# Nanobody mutations against an ancillary SecYEG translocon subunit

Target, the ancillary SecYEG translocon subunit from Enterobacteriaceae: MPADSKNTYGAFASLELAQQFVDKNDLQNAEKQLQQGLTAASDDNLKSVINMRLARVQLQLKQPDAALKTLDAVKGEGWTAIVADLRGEILLSKGDKQGRKQHGKRREKRCLTGAQRNDAYENK

Starting nanobody (VHH), numbered sequentially along the chain: QLQLVESGGGLVQAGGSMRLSCAASGTISGDIIGWHRQAPGKQRELVAKIFGTSTSYDDSVKGRFTISRDNTKNTVYLQMNSLKVEDTAVYYCAAIPVGTPFRNYWGQGTQVTVSS

The two are predicted to dock like this:
Amino acid sequence: MPADSKNTYGAFASLELAQQFVDKNDLQNAEKQLQQGLTAASDDNLKSVINMRLARVQLQLKQPDAALKTLDAVKGEGWTAIVADLRGEILLSKGDKQGRKQHGKRREKRCLTGAQRNDAYENK
Amino acid sequence: QLQLVESGGGLVQAGGSMRLSCAASGTISGDIIGWHRQAPGKQRELVAKIFGTSTSYDDSVKGRFTISRDNTKNTVYLQMNSLKVEDTAVYYCAAIPVGTPFRNYWGQGTQVTVSS
């Protein structure tokens, strides 16, 4: 096992660092931190949130096939809806590249779970 | 921005009990919620976490601490029993959304001091 595999705070630290790298638009280092967080996480729910975030970074890196593979690691009945939403977003991105590019712009639908959470925060 | 506010800390004798509260400004039922602590000179460590009905605990607190939540109040609790001097720390709650946004939220912490 990699170092810090039993240190659950280490996975939280990786999530914090990945957030900071995303804020700086340094997606390659964000991906690296999330991959490190997977080796530090000791329980399935932490691994699942890290994989969800990793898939989002991979999508922004224009690697939708990698993002789909990463999503396949997210298991469990409590995760089904949120995985389906992100998978749909990734698949839509692939379809837009094949048939309907519009001057580098795309209409993207936000994940319903994320949209509700973002709206609640923004409205308060 | 989701805001988290911890409360319930203070001074307690060894062997005593205390309940911490983490009140959120919005819905947290879909997040992973964790209680962390940081003793002087030590790294912050995860103490307990809850997601849905799933809970987990650090070995040093198993059997003594219980994490729970009241979704109608957007509040997560940490019941701490059989407190030891080694439990002295600033206790923080954190919320990790499982979808969006890509962001973790932390409270400002509450001090717990266990005297012998």

All structures and outcomes here are computed by a predictive model, not measured in an assay.

## Asn104Gln

Asn104Gln, in the binder's CDR3, is predicted to be very harmful. In the starting design, Asn104 hydrogen bonds to target Glu16 and Arg53, rests against Glu16, and has a backbone hydrogen bond to target Gln19. With glutamine, the model finds no reliable placement for the nanobody. The amide is retained but sits one methylene farther out, which suggests that this polar site is sensitive to side-chain length.

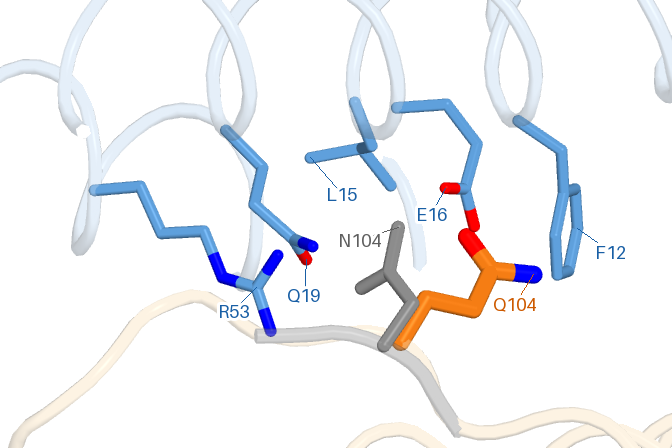
Asn104Gln laid onto the starting pose, with the old side chain in gray, the new one in orange, and target residues including Glu16, Gln19 and Arg53 in blue. Dashes in these pictures mark polar contacts in a single prediction; the text follows the consensus of the predictions, so the two can differ.

## Tyr105Thr

With Tyr105Thr in CDR3, predicted binding is much weaker than for the starting design. Tyr105 has no steady contact with the target, yet the mutant cannot be placed with confidence. Direct contacts do not explain this, though the ring may help hold the loop in shape.

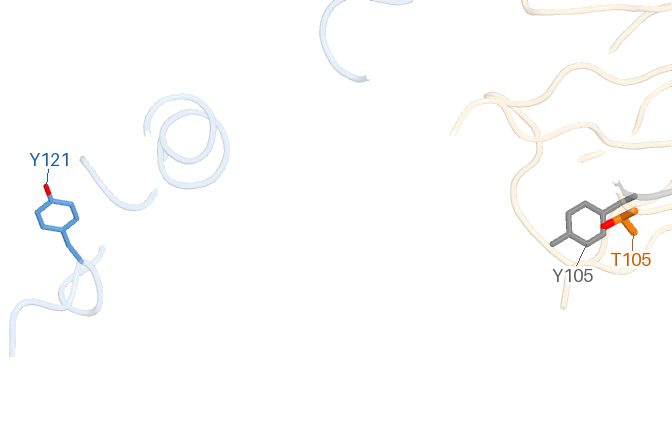
Tyr105Thr, shown with target Tyr121.

## Phe51Tyr

The CDR2 mutation Phe51Tyr is predicted to be harmless, with no clear benefit. Either ring lies against target Asn45 and Trp79, and the added hydroxyl shows no hydrogen bond to the target. Elsewhere, binder Trp106 gains packing against target Glu16. Phe51 is retained.

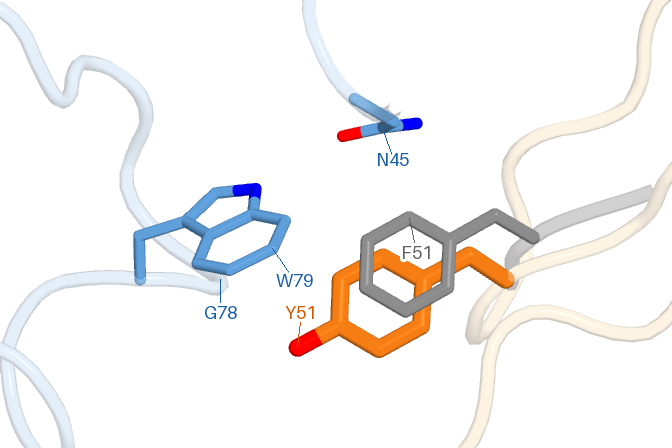
Phe51Tyr beside target Asn45, Gly78 and Trp79.

## Thr100Ser

Thr100Ser, in CDR3, is computed to be about neutral. The threonine only grazes target Arg56, Ala115, Arg117 and Asn118, whereas serine hydrogen bonds to Arg56. As the nanobody shifts, binder Thr27 loses its backbone hydrogen bond to target Arg117 and binder Val98 leaves target Ile82. The gain and losses may cancel, and the starting design remains the best design so far.

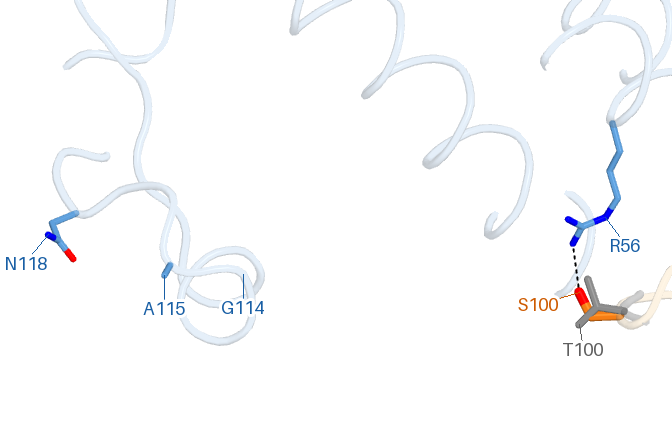
Thr100Ser with target Arg56, Gly114, Ala115 and Asn118.

## Ile32Asn

In CDR1, Ile32Asn is predicted to destabilize the complex severely. Ile32 sits against target Asn45 and Val49, while the mutant has no dependable binding orientation. A polar amide probably suits this spot poorly, since it must shed water to approach a valine side chain that offers no hydrogen bond in return.

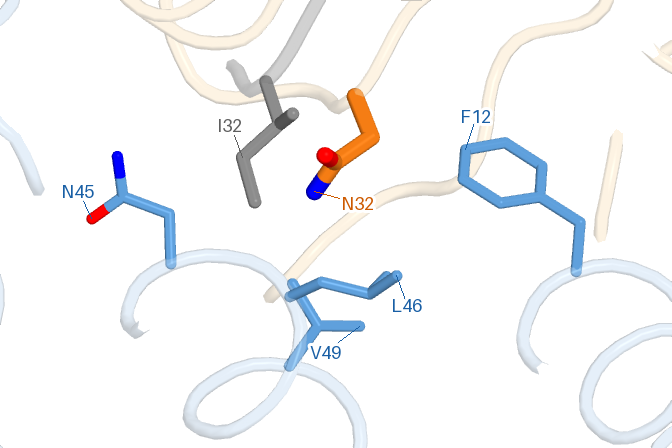
Ile32Asn with target Phe12, Asn45, Leu46 and Val49.

## Pro97Asp

With Pro97Asp in CDR3, the modelled interface deteriorates. Aspartate keeps the backbone hydrogen bond to target Arg53 but loses the proline's packing against target Arg117. The pose moves, and Arg117 also loses its hydrogen bond with binder Thr27 and its salt bridge with binder Asp31. Binder Val98 separates from target Ile82, while binder Asn104 gains a hydrogen bond to target Gln19. The new carboxylate forms no salt bridge with either arginine, so little seems to offset the losses.

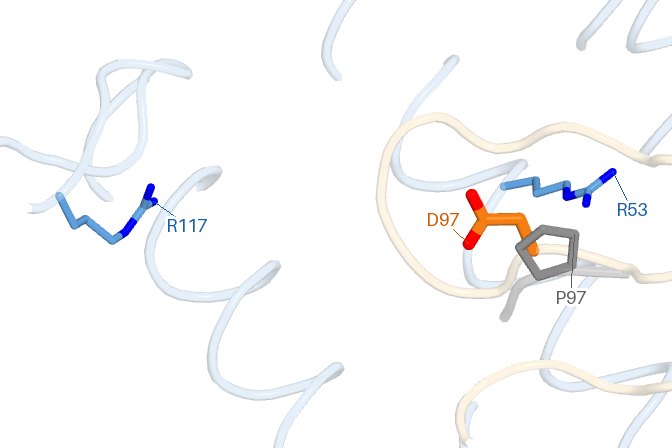
Pro97Asp with target Arg53 and Arg117.

## Pro97Asp + Phe102Tyr

The CDR3 pair Pro97Asp + Phe102Tyr is computed to be favorable relative to the starting design, and both mutations are carried forward. Asp97 again keeps only the backbone hydrogen bond to target Arg53. Where Phe102 touches target Ala18, Gln19, Val22, Leu34, Arg53 and Val57, Tyr102 lies against target Met52, Arg53 and Arg56. The accompanying shift costs binder Thr27 its bond to target Arg117, binder Val98 its contact with target Ile82, and binder Asn104 its packing against target Glu16.

Because Pro97Asp alone is unfavorable, tyrosine accounts for the gain when Asp97 is present, although its effect alongside Pro97 is untested. Its more polar ring may suit the surface formed by the two arginines.

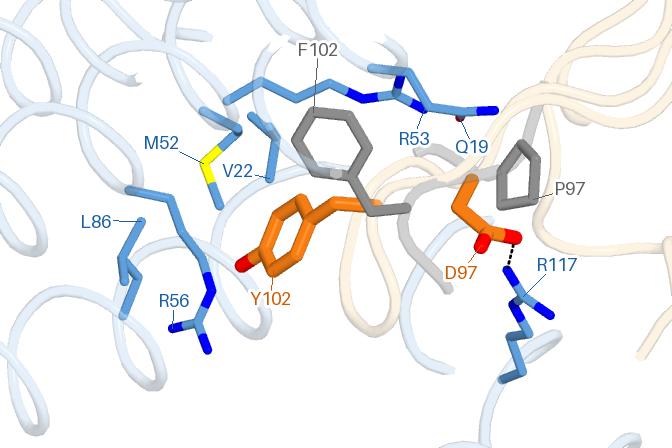
Pro97Asp + Phe102Tyr with target residues including Met52, Arg53, Arg56 and Arg117.

## Ile32Tyr

Ile32Tyr, in CDR1, gives weaker predicted binding than the double mutant. Tyrosine keeps the contacts with target Asn45 and Val49, reaches target Phe12 and Leu46, and hydrogen bonds to target Asp43. The nanobody moves, bringing binder Asp97 against target Arg117 but pulling binder His36 off target Tyr9 and binder Lys49 off target Leu46. The bulky ring may win its own contacts at the expense of the surrounding fit.

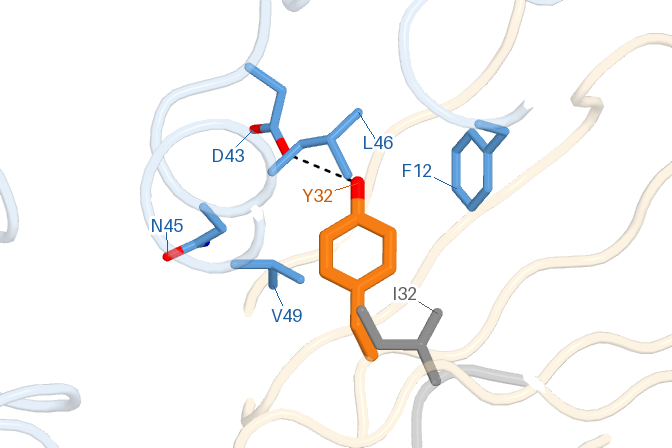
Ile32Tyr among target Phe12, Asp43, Asn45, Leu46 and Val49.

## Thr100Ala

Thr100Ala is predicted to be helpful and joins the best design so far. In this background, neither residue at this CDR3 position has a steady target contact. The pose adjusts, with binder Ile96 losing target Leu15 and binder Asn104 losing its hydrogen bond to target Glu16. These contacts do not account for the gain, which might arise from the loop's conformation.

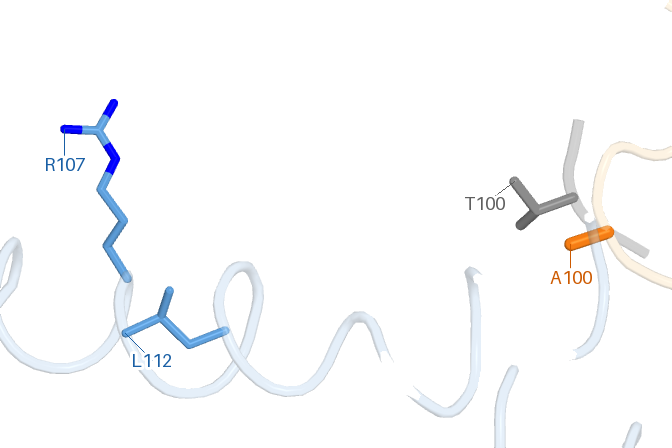
Thr100Ala, shown with target Arg107 and Leu112.

## Arg103Ser

The CDR3 mutation Arg103Ser is computed to be unfavorable. Arg103 lies along target Gln19 and forms a salt bridge with target Asp23. Serine loses both and keeps only the backbone hydrogen bond to target Arg53, although binder Val98 regains target Ile82. Arginine's reach and positive charge probably both matter here, and it is retained.

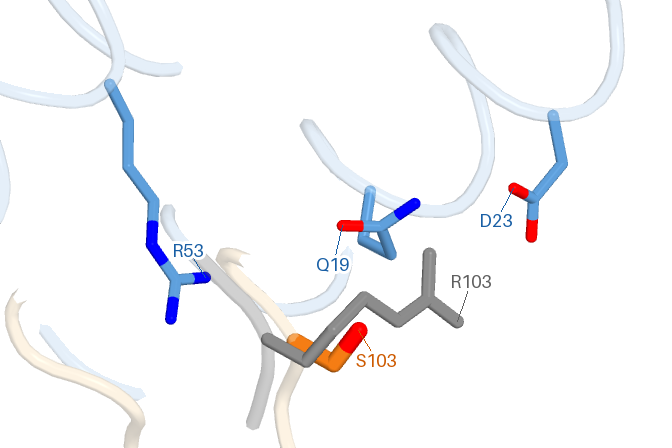
Arg103Ser with target Gln19, Asp23 and Arg53.

## Ile96Phe

Ile96Phe, in CDR3, is predicted to stabilize the complex and is carried forward. In the best design so far, Ile96 touches only target Phe12, whereas phenylalanine spans Phe12 and Leu15. In the shifted pose, binder Asn104 recovers its hydrogen bond and packing with target Glu16, and binder Trp106 also settles against Glu16. Binder Arg44, Lys49 and Val98 lose contact with target Tyr9, Phe12 and Val49, respectively. The larger ring plausibly covers this hydrophobic patch better and helps seat the neighboring polar contacts.

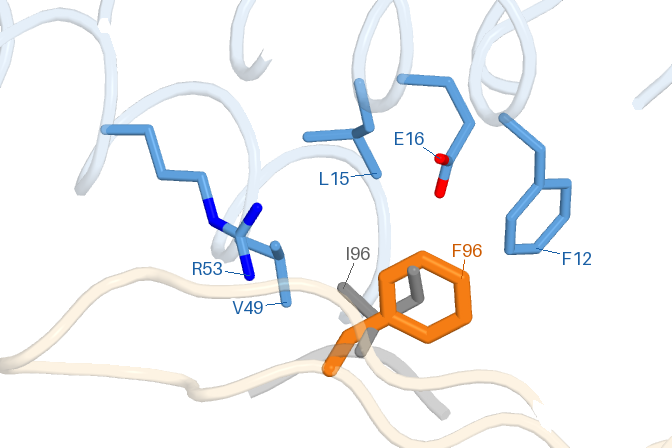
Ile96Phe with target Phe12, Leu15, Glu16, Val49 and Arg53.

## Tyr102Phe + Asn104Asp

With Tyr102Phe + Asn104Asp in CDR3, the modelled interface deteriorates sharply. Before the change, Tyr102 rests on target Met52, Arg53 and Arg56, and Asn104 is held by hydrogen bonds involving target Glu16, Gln19, Arg53 and the Leu15 backbone. The mutant has no trustworthy pose. Aspartate lacks the amide's hydrogen bond donor and would place a negative charge beside Glu16. That is a plausible cause, but it cannot be separated from the loss of the tyrosine hydroxyl.

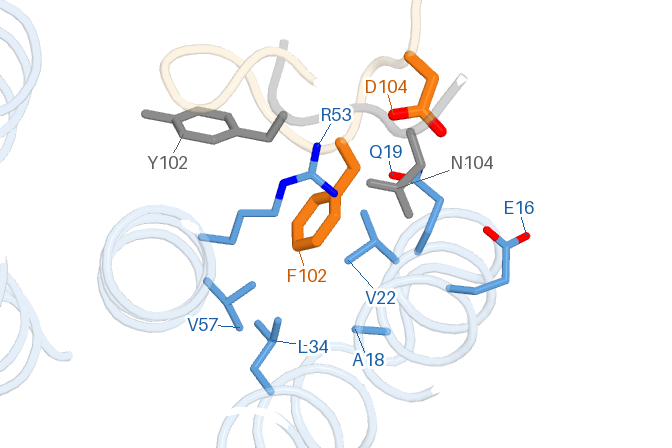
Tyr102Phe + Asn104Asp with target residues including Glu16, Gln19, Val22 and Arg53.

## Asn104Leu

Asn104Leu makes predicted binding far weaker than in the best design so far. The model no longer settles on a bound arrangement, so new contacts cannot be assigned. Leucine roughly matches asparagine's branched shape but cannot make its side-chain hydrogen bonds to target Glu16, Arg53 and the Leu15 backbone. Shape alone appears insufficient at this CDR3 position.

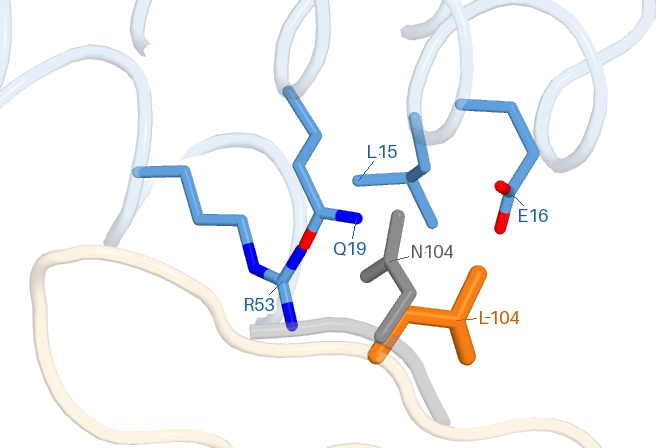
Asn104Leu laid onto the earlier design's pose, with target Leu15, Glu16, Gln19 and Arg53.

## Asn104Arg

Asn104Arg is computed to be highly unfavorable. Arginine could in principle pair with target Glu16, but the mutant's placement is unreliable. The side chain is probably too long for the site that asparagine occupies, and it would bring positive charge near target Arg53. Asn104 stays.

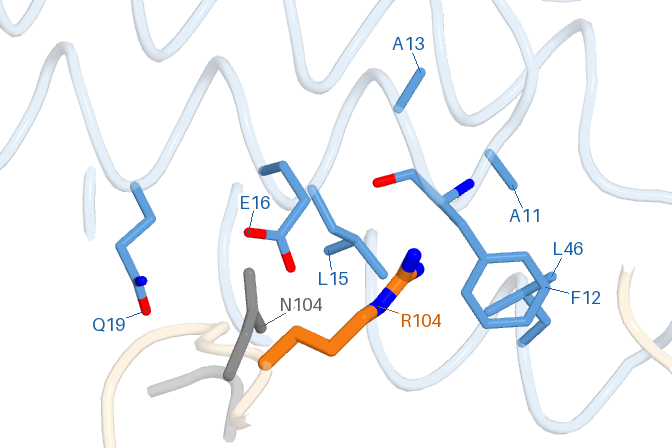
Asn104Arg laid onto the earlier design's pose, with target residues including Phe12, Leu15, Glu16 and Gln19.

## Ile32Leu

With Ile32Leu in CDR1, the modelled interface improves, and the mutation is kept. Leucine touches the same target residues as isoleucine, Asn45 and Val49. The nanobody shifts so that, in its CDR2, Phe51 reaches target Gly78 and Ser54 hydrogen bonds to target Asn45. Moving the branch point while preserving size and hydrophobicity may let the neighboring loop sit closer.

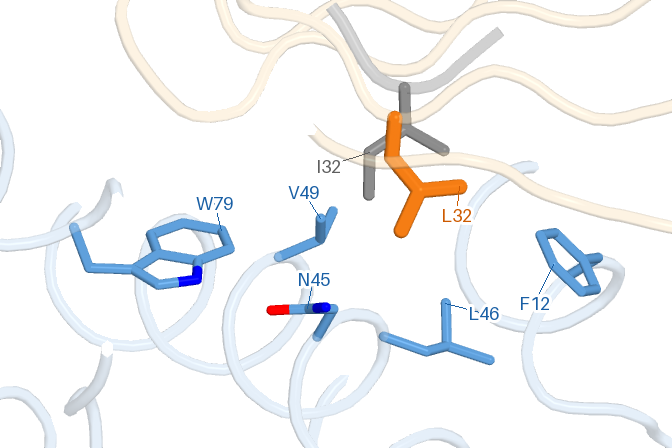
Ile32Leu with target Phe12, Asn45, Leu46, Val49 and Trp79.

## Tyr102Leu

Tyr102Leu, in CDR3, is predicted to be strongly harmful. Leucine still touches target Arg53 and Arg56 but loses Met52. In the altered pose, binder Leu32 leaves target Asn45 and binder Arg103 loses a hydrogen bond to target Gln19, while binder Val98 gains target Val49 and Ile82. A flat aromatic ring probably fits against the arginines better than a branched aliphatic chain does.

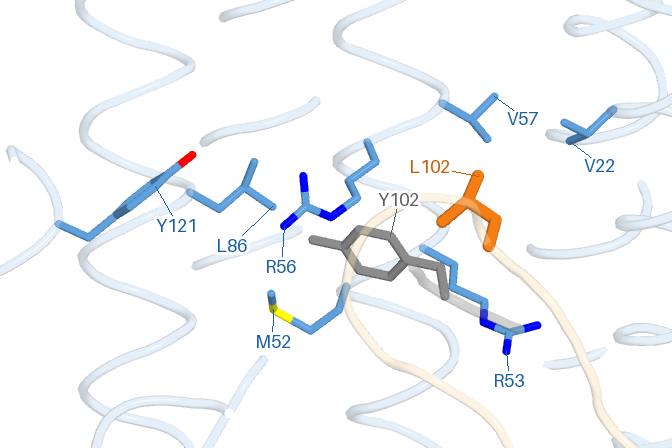
Tyr102Leu with target residues including Met52, Arg53 and Arg56.

## Ile32Leu + Ile96Phe + Pro97Asp + Thr100Ala + Phe102Tyr

The best design overall combines these mutations. Its interface is modelled with confidence, and its predicted binding is much stronger than that of the starting nanobody.

Final sequence: QLQLVESGGGLVQAGGSMRLSCAASGTISGDLIGWHRQAPGKQRELVAKIFGTSTSYDDSVKGRFTISRDNTKNTVYLQMNSLKVEDTAVYYCAAFDVGAPYRNYWGQGTQVTVSS

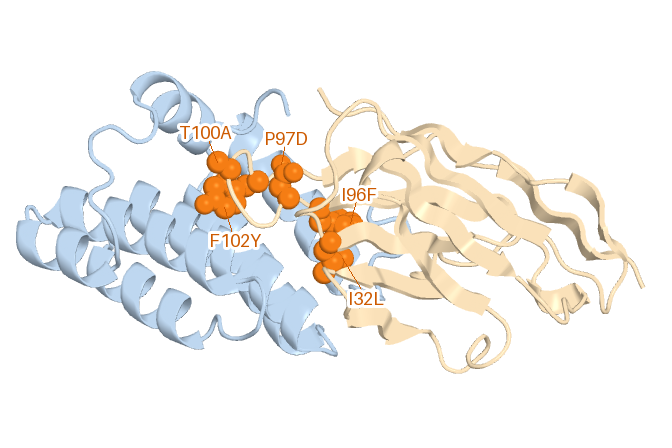
The whole final complex, with the target in pale blue, the binder in pale orange, and side chains that differ from the start as orange spheres.

## What the predictions favor

The predictions favor a binder whose CDR3 carries most of the interface. Position 104 calls for asparagine, whose short, neutral amide fits among target Leu15, Glu16, Gln19 and Arg53. Position 103 favors arginine, which reaches target Asp23. Aromatic rings are preferred at 96, where phenylalanine covers target Phe12 and Leu15, and at 102, where tyrosine lies against target Met52, Arg53 and Arg56. Ala100 and Tyr105 are also favored in the binder, although neither has a steady target contact.

Outside CDR3, binder position 32 favors a medium-sized aliphatic side chain against target Asn45 and Val49, with leucine ahead of isoleucine. Position 51 accepts either phenylalanine or tyrosine against target Trp79.

The predictions argue against replacing binder Asn104, placing asparagine or tyrosine at 32, shortening Arg103 to serine, removing the ring at 102 or 105, or introducing Asp97 without Tyr102. Extra contacts alone are a poor guide, since a side chain can touch more of the target while the modelled interface as a whole deteriorates.